A glutamate on one strand of the target, an ABM domain-containing protein, offered a polar partner amid leucine and phenylalanine side chains, and the starting nanobody met it with a tyrosine. The structures described here were modelled, and every effect on binding was judged from a computed interface rather than measured.

Target sequence: MAYSLVVRFTARDAAAAAAFDHLAAETLEGIKASEPGTLVYVSHTPVDEPTVRVFYELYEDREAFLQHEEQPHVKRFLTERGQHLIQTEVTFLDEVVGKRPSSARER

Starting nanobody: EVQLVESGGGLVKPGGSLRLSCAASGFTFSKFSMFWFRQAPGKEREFVSAISKNGIILYADSVKGRFTISRDNAKNSLYLQMNSLRAEDTAVYYCVTIEGSYLSDTVYWGQGTLVTVSS

A model of the two together, with the target as the first chain:
Amino acid sequence: MAYSLVVRFTARDAAAAAAFDHLAAETLEGIKASEPGTLVYVSHTPVDEPTVRVFYELYEDREAFLQHEEQPHVKRFLTERGQHLIQTEVTFLDEVVGKRPSSARER
Amino acid sequence: EVQLVESGGGLVKPGGSLRLSCAASGFTFSKFSMFWFRQAPGKEREFVSAISKNGIILYADSVKGRFTISRDNAKNSLYLQMNSLRAEDTAVYYCVTIEGSYLSDTVYWGQGTLVTVSS
């Protein structure tokens, strides 16, 4: 069963938001290279909230999420993000209905 | 209680080498990813290198080819071999680990060891 979450990050100011974006971009390169089970990993800025980032994350199953958490590029992200942020809010989601990318295993 | 104690810092000329050590206690060392971070005067803390519990290694671009991270799980120790040192490597170097998950994580920092690269 697919495993998904939304994370809302609030940065201290505009400069911190830019630094956070850079860190996230570096993390994403590791995700692209090493995580076929991570189906969606996208950072968004809510309209009119320039110091906020909302990540939507979709994993093919819970094991793919656990594997993501163990990656050194993810551990680095978790270690560094706090110096840029004043708040982090995580919401895990259960799918009700949807259209989404399928896992590589389903091909 | 998690404790991380760095040693091996000092004064070295450009082009020289140093080996940093971190003695870890208070947790199951072999199950944790370990990190080196550094902080130069007046700058933010900066990622240097990581080694996962499974031996996967990352380096910051600025240190690739010059620094080598390693760990010895039997000795609960983390190492950083620093070669071809440059003035911009001058910083306090920290041993770091992280406990927890997305919902609840705690970052543990050592006290740091000073590395000065100067003529």
């Amino acid at each position: 069963m697919a495993y998904s979450l939304v994370v809302r990050f609030t940065a201290r100011d505009a400069a911190a938001a830019a630094a956070f974006d850079h860190l996230a971009a570096e993390t994403l390169e590791g995700i692209k290279a090493s995580e076929p089970g991570t189906l969606v990993y996208v950072s968004h800025t809510p309209v009119d909230e320039p110091t906020v980032r909302v990540f939507y994350e979709l994993y093919e199953d819970r094991e793919a999420f656990l594997q993501h958490e163990e990656q050194p590029h993810v551990k680095r992200f978790l270690t560094e993000r706090g110096q840029h942020l004043i708040q982090t809010e995580v919401t895990f989601l259960d799918e009700v209905v949807g259209k989404r990318p399928s896992s590589a295993r389903e091909r | 209680e998690v404790q991380l104690v760095e040693s091996g810092g000092g004064l070295v000329k450009p082009g020289g080498s140093l080996r940093l050590s971190c003695a870890a206690s208070g947790f199951t060392f072999s199950k944790f990813s370990m990190f080196w971070f550094r902080q130069a005067p007046g700058k933010e803390r900066e990622f240097v290198s990581a080694i996962s519990k499974n031996g996967i290694i990352l380096y910051a671009d600025s240190v690739k080819g010059r620094f080598t991270i390693s760990r010895d799980n039997a000795k609960n120790s983390l190492y950083l071999q620093m070669n071809s040192l440059r003035a911009e490597d001058t910083a306090v170097y920290y041993c770091v680990t992280i406990e927890g998950s997305y919902l609840s994580d705690t970052v543990y920092w050592g006290q740091g060891t000073l590395v000065t690269v100067s003529s």

Residues are numbered sequentially along each chain, not by an antibody scheme. The nanobody's CDR3 reached the target's strands, including that glutamate, Glu57, while CDR1, CDR2 and the framework residues Phe37 and Phe47 covered the helical surface from target Glu70 to Glu80. This design was the initial baseline.

The first mutant was Ile56Glu + Val96Tyr. Ile56 in CDR2 had rested on target Pro72, and Val96 in CDR3 had grazed target Thr79. The pair was predicted to be strongly deleterious, and no reliable bound arrangement emerged. A charge beside the nonpolar proline or crowding by the tyrosine could have been responsible.

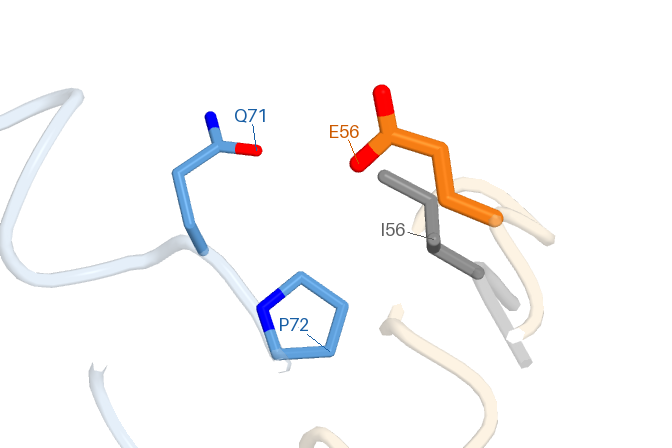
Ile56Glu near target Gln71 and Pro72, with the old side chain gray, the new one orange and target residues blue. Here and below, any dashes link polar atoms that lie close in one sampled model; the text goes by what most predictions agree on, which may be fewer bonds.

Val96Ile + Tyr102Arg changed the same valine together with the CDR3 tyrosine. Tyr102 had lain against target Leu5, Glu57, Phe65, His68, Glu69 and Leu78, with hydrogen bonds to Glu57 and His68 and a backbone hydrogen bond to Glu69. The prediction was strongly deleterious, and the nanobody could not be placed with confidence. Losing the ring and hydroxyl seemed the likelier cause, although neither mutation was tested alone.

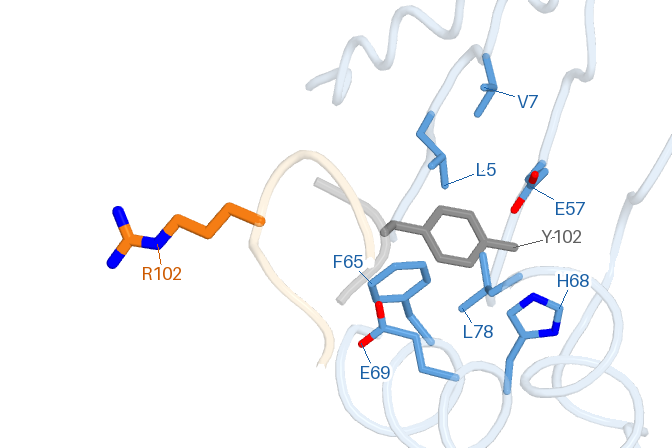
Tyr102Arg, laid onto the baseline pose, among target Leu5, Val7, Glu57, Phe65, His68, Glu69 and Leu78.

Ile98Trp enlarged a CDR3 residue that had contacted target Lys75 and Leu78. It was predicted to be strongly deleterious. No dependable complex was obtained, perhaps because the indole was too bulky to fit against the helix.

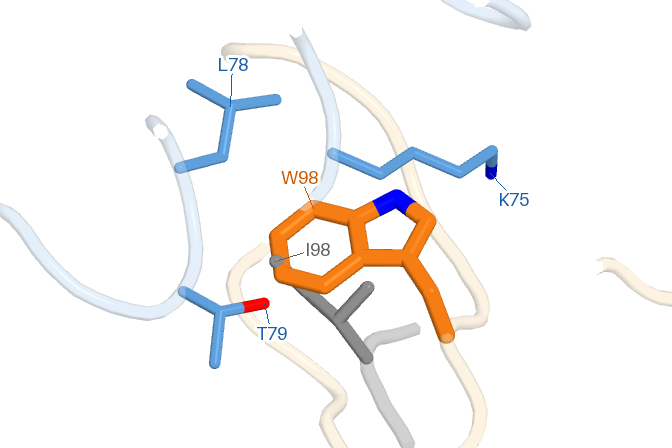
Ile98Trp beside target Lys75, Leu78 and Thr79.

Ile98Thr put a smaller, polar side chain in the same place. Its predicted effect was neutral. Thr98 only brushed target Thr79, but nanobody Gly100 gained a backbone hydrogen bond to target Lys75, and nanobody Lys53 and Tyr102 settled against target Glu70 and Val7, respectively. These gains may have offset the lost packing.

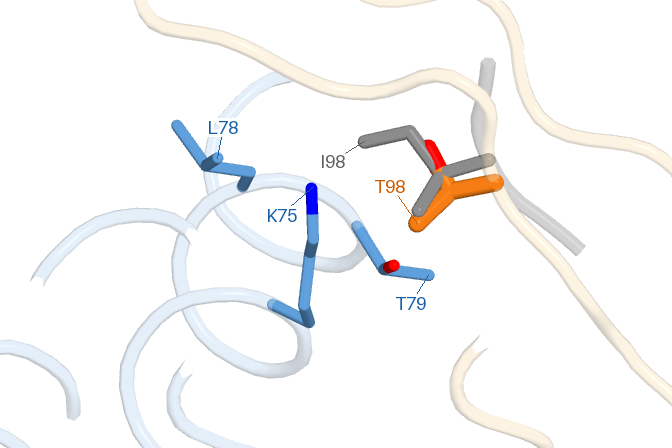
Ile98Thr beside target Lys75, Leu78 and Thr79.

In CDR2, Leu58Lys replaced a leucine lying across target Pro72 and His73. This mutant was predicted to be strongly deleterious and had no trustworthy pose. A flexible, charged side chain was probably a poor cover for those rings.

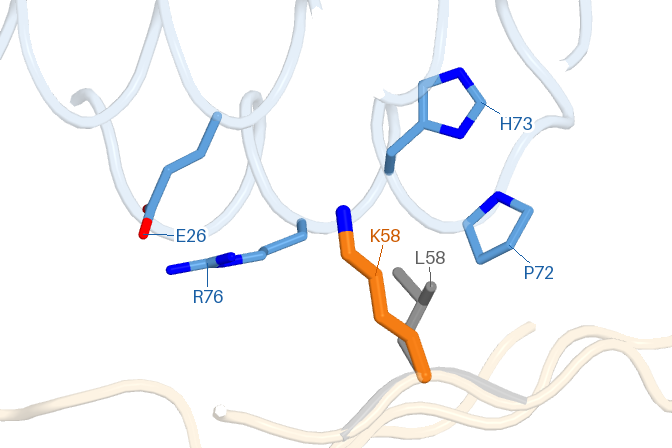
Leu58Lys, laid onto the baseline pose, with target Glu26, Pro72, His73 and Arg76.

Leu103Val shortened the CDR3 residue that met Val90 and Phe92 on a target strand. The mutation was predicted to be beneficial and entered the baseline. Val103 kept both partners, and its neighbor Tyr102 gained a backbone hydrogen bond to target Arg81. A β-branched residue may have seated the loop better while preserving the hydrophobic contact.

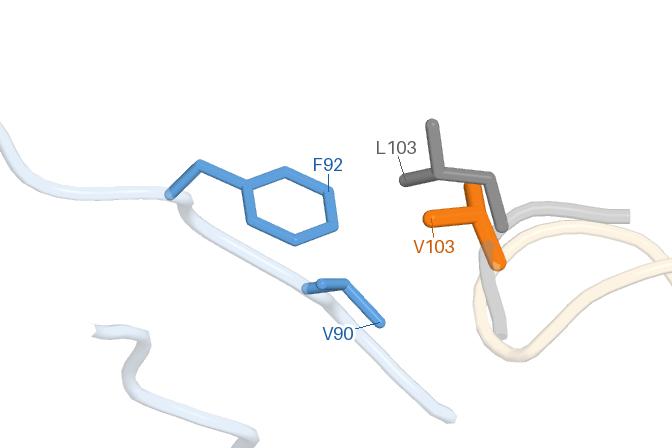
Leu103Val with target Val90 and Phe92.

Ser33Tyr + Val103Ile altered that new valine and a CDR1 serine that had just reached target Lys75. Together they were predicted to be neutral, and neither was kept. Tyr33 lay against target Pro72 and Lys75 and hydrogen-bonded to the backbone of Glu70, while nanobody Phe35 gained target Thr79. However, nanobody positions 103, 58 and 98 lost target Val90, His73 and Lys75, respectively, so gains and losses plausibly cancelled.

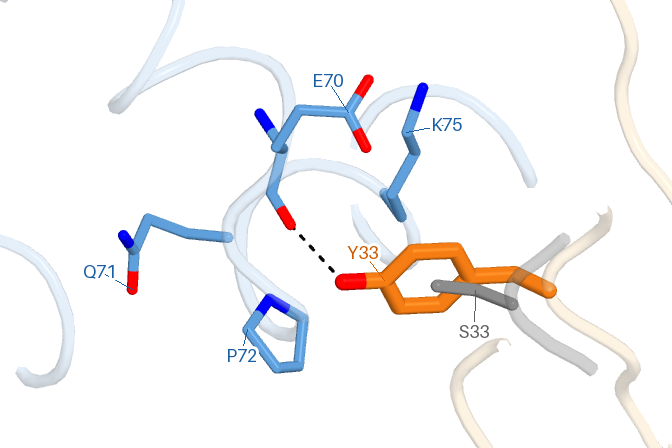
Ser33Tyr with target Glu70, Gln71, Pro72 and Lys75.

Phe35Asn exchanged a CDR1 ring, which had leaned on target Lys75 and Arg76, for a small amide. A strongly deleterious effect was predicted, with no convincing binding mode. Lysine and arginine have hydrocarbon stems beneath their charged tips, and asparagine was probably too small and polar to cover them.

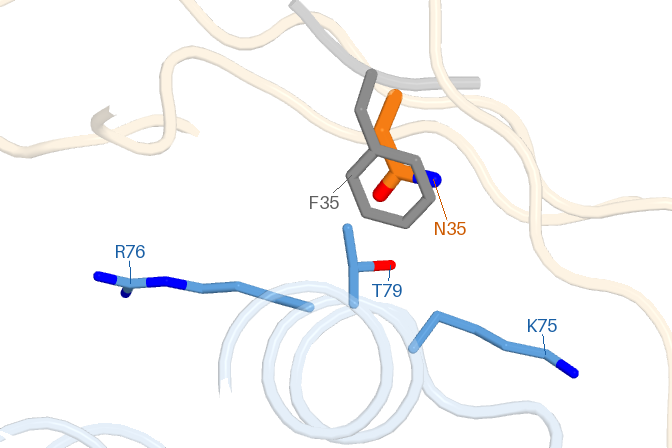
Phe35Asn near target Lys75, Arg76 and Thr79.

Leu58Val made a hydrophobic substitution opposite target Pro72 and His73. It was predicted to be strongly deleterious, leaving the nanobody's placement uncertain. Together with the lysine mutant, this suggested that the position needed leucine's reach and shape as well as its nonpolar character.

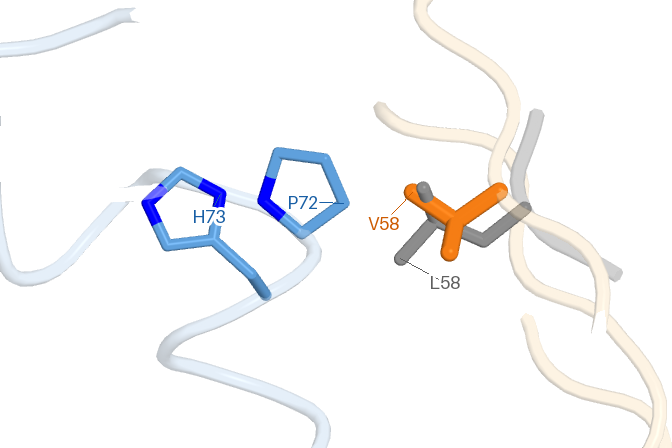
Leu58Val with target Pro72 and His73.

Phe35Ile + Ile98Leu changed residues that had shared target Lys75, the first also touching Arg76 and the second Leu78. The combination was predicted to be neutral, and the baseline stood. Leu98 retained both partners, whereas Ile35 kept only Lys75. At least in this pairing, a sizeable aliphatic group appeared able to stand in for the aromatic ring.

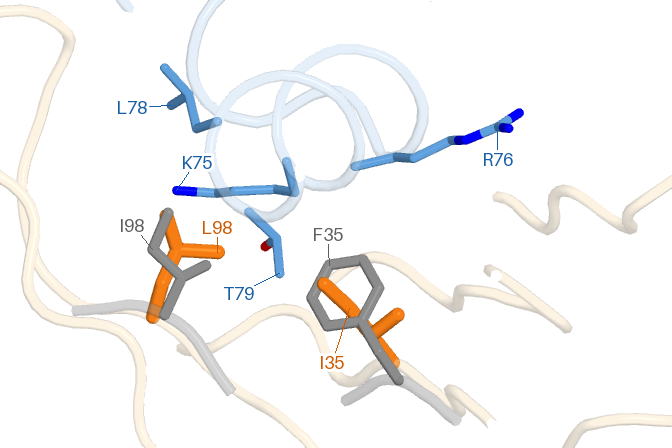
Phe35Ile + Ile98Leu with target Lys75, Arg76, Leu78 and Thr79.

Lys53Tyr replaced the CDR2 lysine that had formed a salt bridge with target Glu70. The substitution was predicted to be strongly deleterious, and no well-defined complex resulted. Tyrosine can donate a hydrogen bond but has no positive charge, so the lost ion pair was the likely explanation.

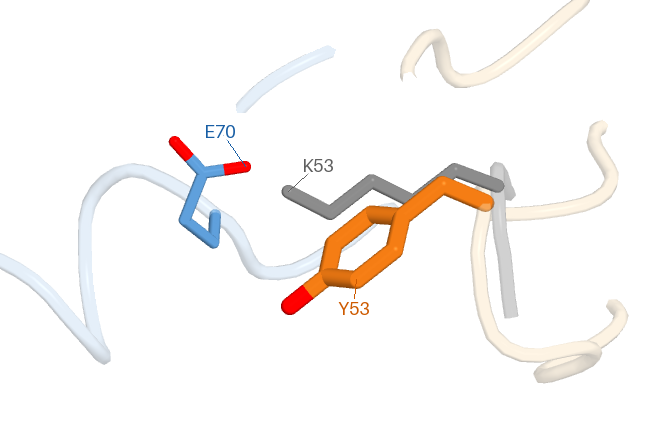
Lys53Tyr opposite target Glu70.

Ile98His introduced an imidazole where isoleucine had met target Lys75 and Leu78. It was predicted to be deleterious. His98 touched the same residues, so the contacts alone did not explain the result. Since threonine and leucine had been tolerated and tryptophan had not, a rigid ring may have fitted this space poorly.

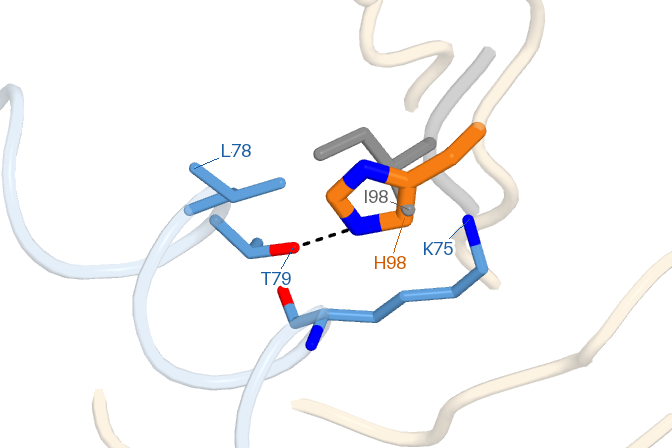
Ile98His beside target Lys75, Leu78 and Thr79.

With Ile56Phe, an aromatic ring replaced the isoleucine on target Pro72. The predicted effect was deleterious. Phe56 still contacted the proline, leaving no obvious cause, though a compact branched side chain may have matched its contour better.

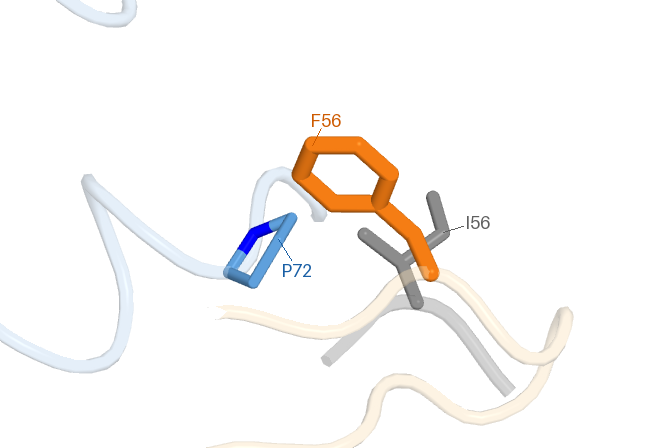
Ile56Phe next to target Pro72.

Ser33Ala + Asp105Asn removed a hydroxyl at the edge of target Lys75 and neutralized a CDR3 aspartate that had formed a salt bridge with target Arg81. This mutant was predicted to be beneficial, and both mutations were carried forward. Ala33 packed against Lys75, while Asn105 only skimmed target Leu78 and Arg81. Better nonpolar contact may have helped, but neither mutation could be credited separately. The salt bridge was evidently dispensable in this combination.

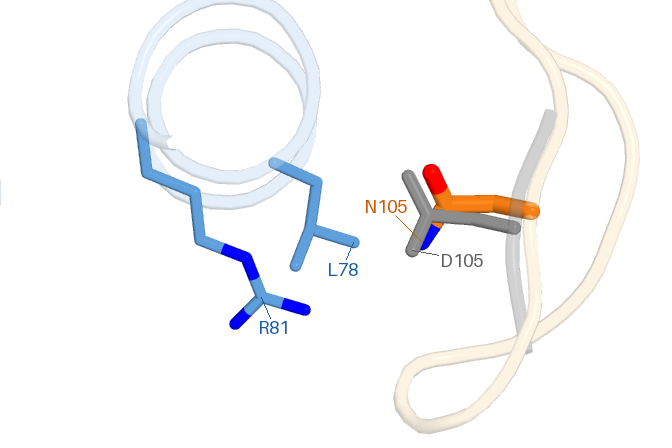
Asp105Asn with target Leu78 and Arg81.

Ala50Ile extended a CDR2 side chain that had scarcely reached target Pro72. Predicted to be beneficial, it joined the baseline. Ile50 nestled against target Pro72 and Lys75, and nanobody Phe35 gained contact with target Thr79. The added hydrocarbon probably filled a gap over the proline and the lysine stem.

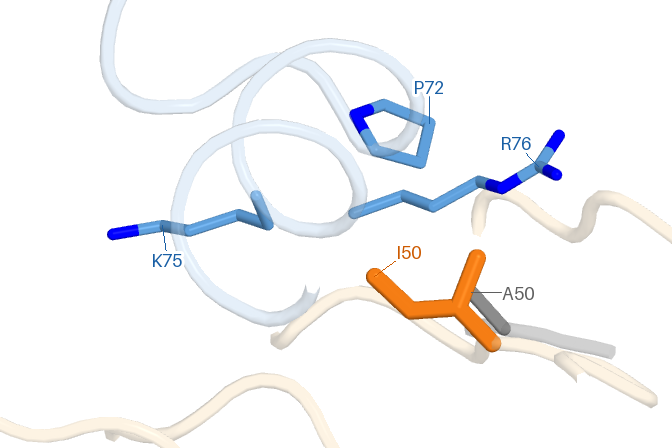
Ala50Ile with target Pro72, Lys75 and Arg76.

Ser101Gly + Tyr102Asp changed adjacent CDR3 residues. Ser101 had lightly touched target Glu69, and Tyr102 still held its original contacts plus the backbone bond to target Arg81. The pair was predicted to be strongly deleterious and yielded no credible pose. Aspartate would have removed the ring's packing and brought negative charge near target Glu57 and Glu69, although glycine might also have loosened the loop.

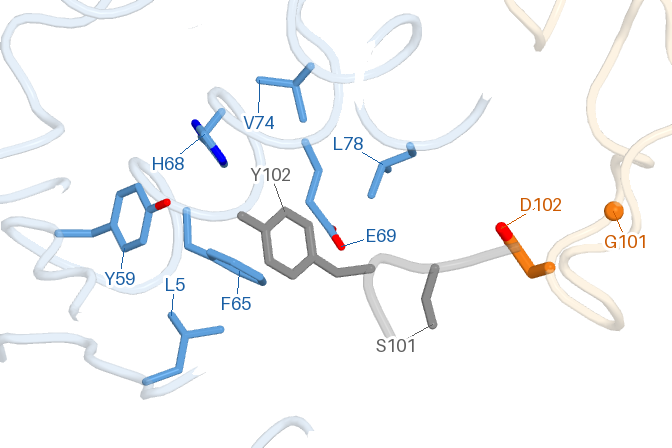
Ser101Gly + Tyr102Asp, laid onto the baseline pose, with target Leu5, Tyr59, Phe65, His68, Glu69, Val74 and Leu78.

The best design overall carried Ser33Ala + Ala50Ile + Leu103Val + Asp105Asn. Its predicted binding was far better than that of the starting nanobody, although confidence in the modelled interface was only moderate.

Final nanobody: EVQLVESGGGLVKPGGSLRLSCAASGFTFSKFAMFWFRQAPGKEREFVSIISKNGIILYADSVKGRFTISRDNAKNSLYLQMNSLRAEDTAVYYCVTIEGSYVSNTVYWGQGTLVTVSS

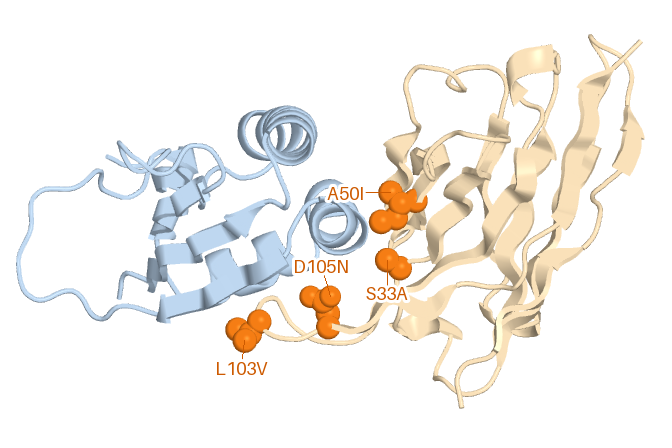
The final complex, with the target pale blue, the nanobody pale orange and side chains that differ from the start shown as orange spheres.

The predictions favored a binder with tyrosine at position 102, where a ring could pack between the target's helices and strands while hydrogen-bonding to Glu57 and His68. Beside it, valine at 103 suited target Val90 and Phe92. They also favored keeping nanobody Lys53 opposite target Glu70, whereas the charge at 105 could be given up alongside alanine at 33.

Over the target's helical surface from Pro72 to Glu80, the predictions favored closely fitted nonpolar side chains despite the charged residues there. The nanobody supplied Ile50, Ile56 and Leu58 around the proline, a sizeable hydrophobic residue at 35, and a modest, ring-free one at 98. Its Phe37, Phe47 and Val107 completed this surface but were never varied. The changes to avoid, as predicted, were rings at 56 or 98, lysine or valine at 58, a small polar residue at 35, loss of the lysine at 53 and, judging from paired mutations only, a charged replacement for Tyr102.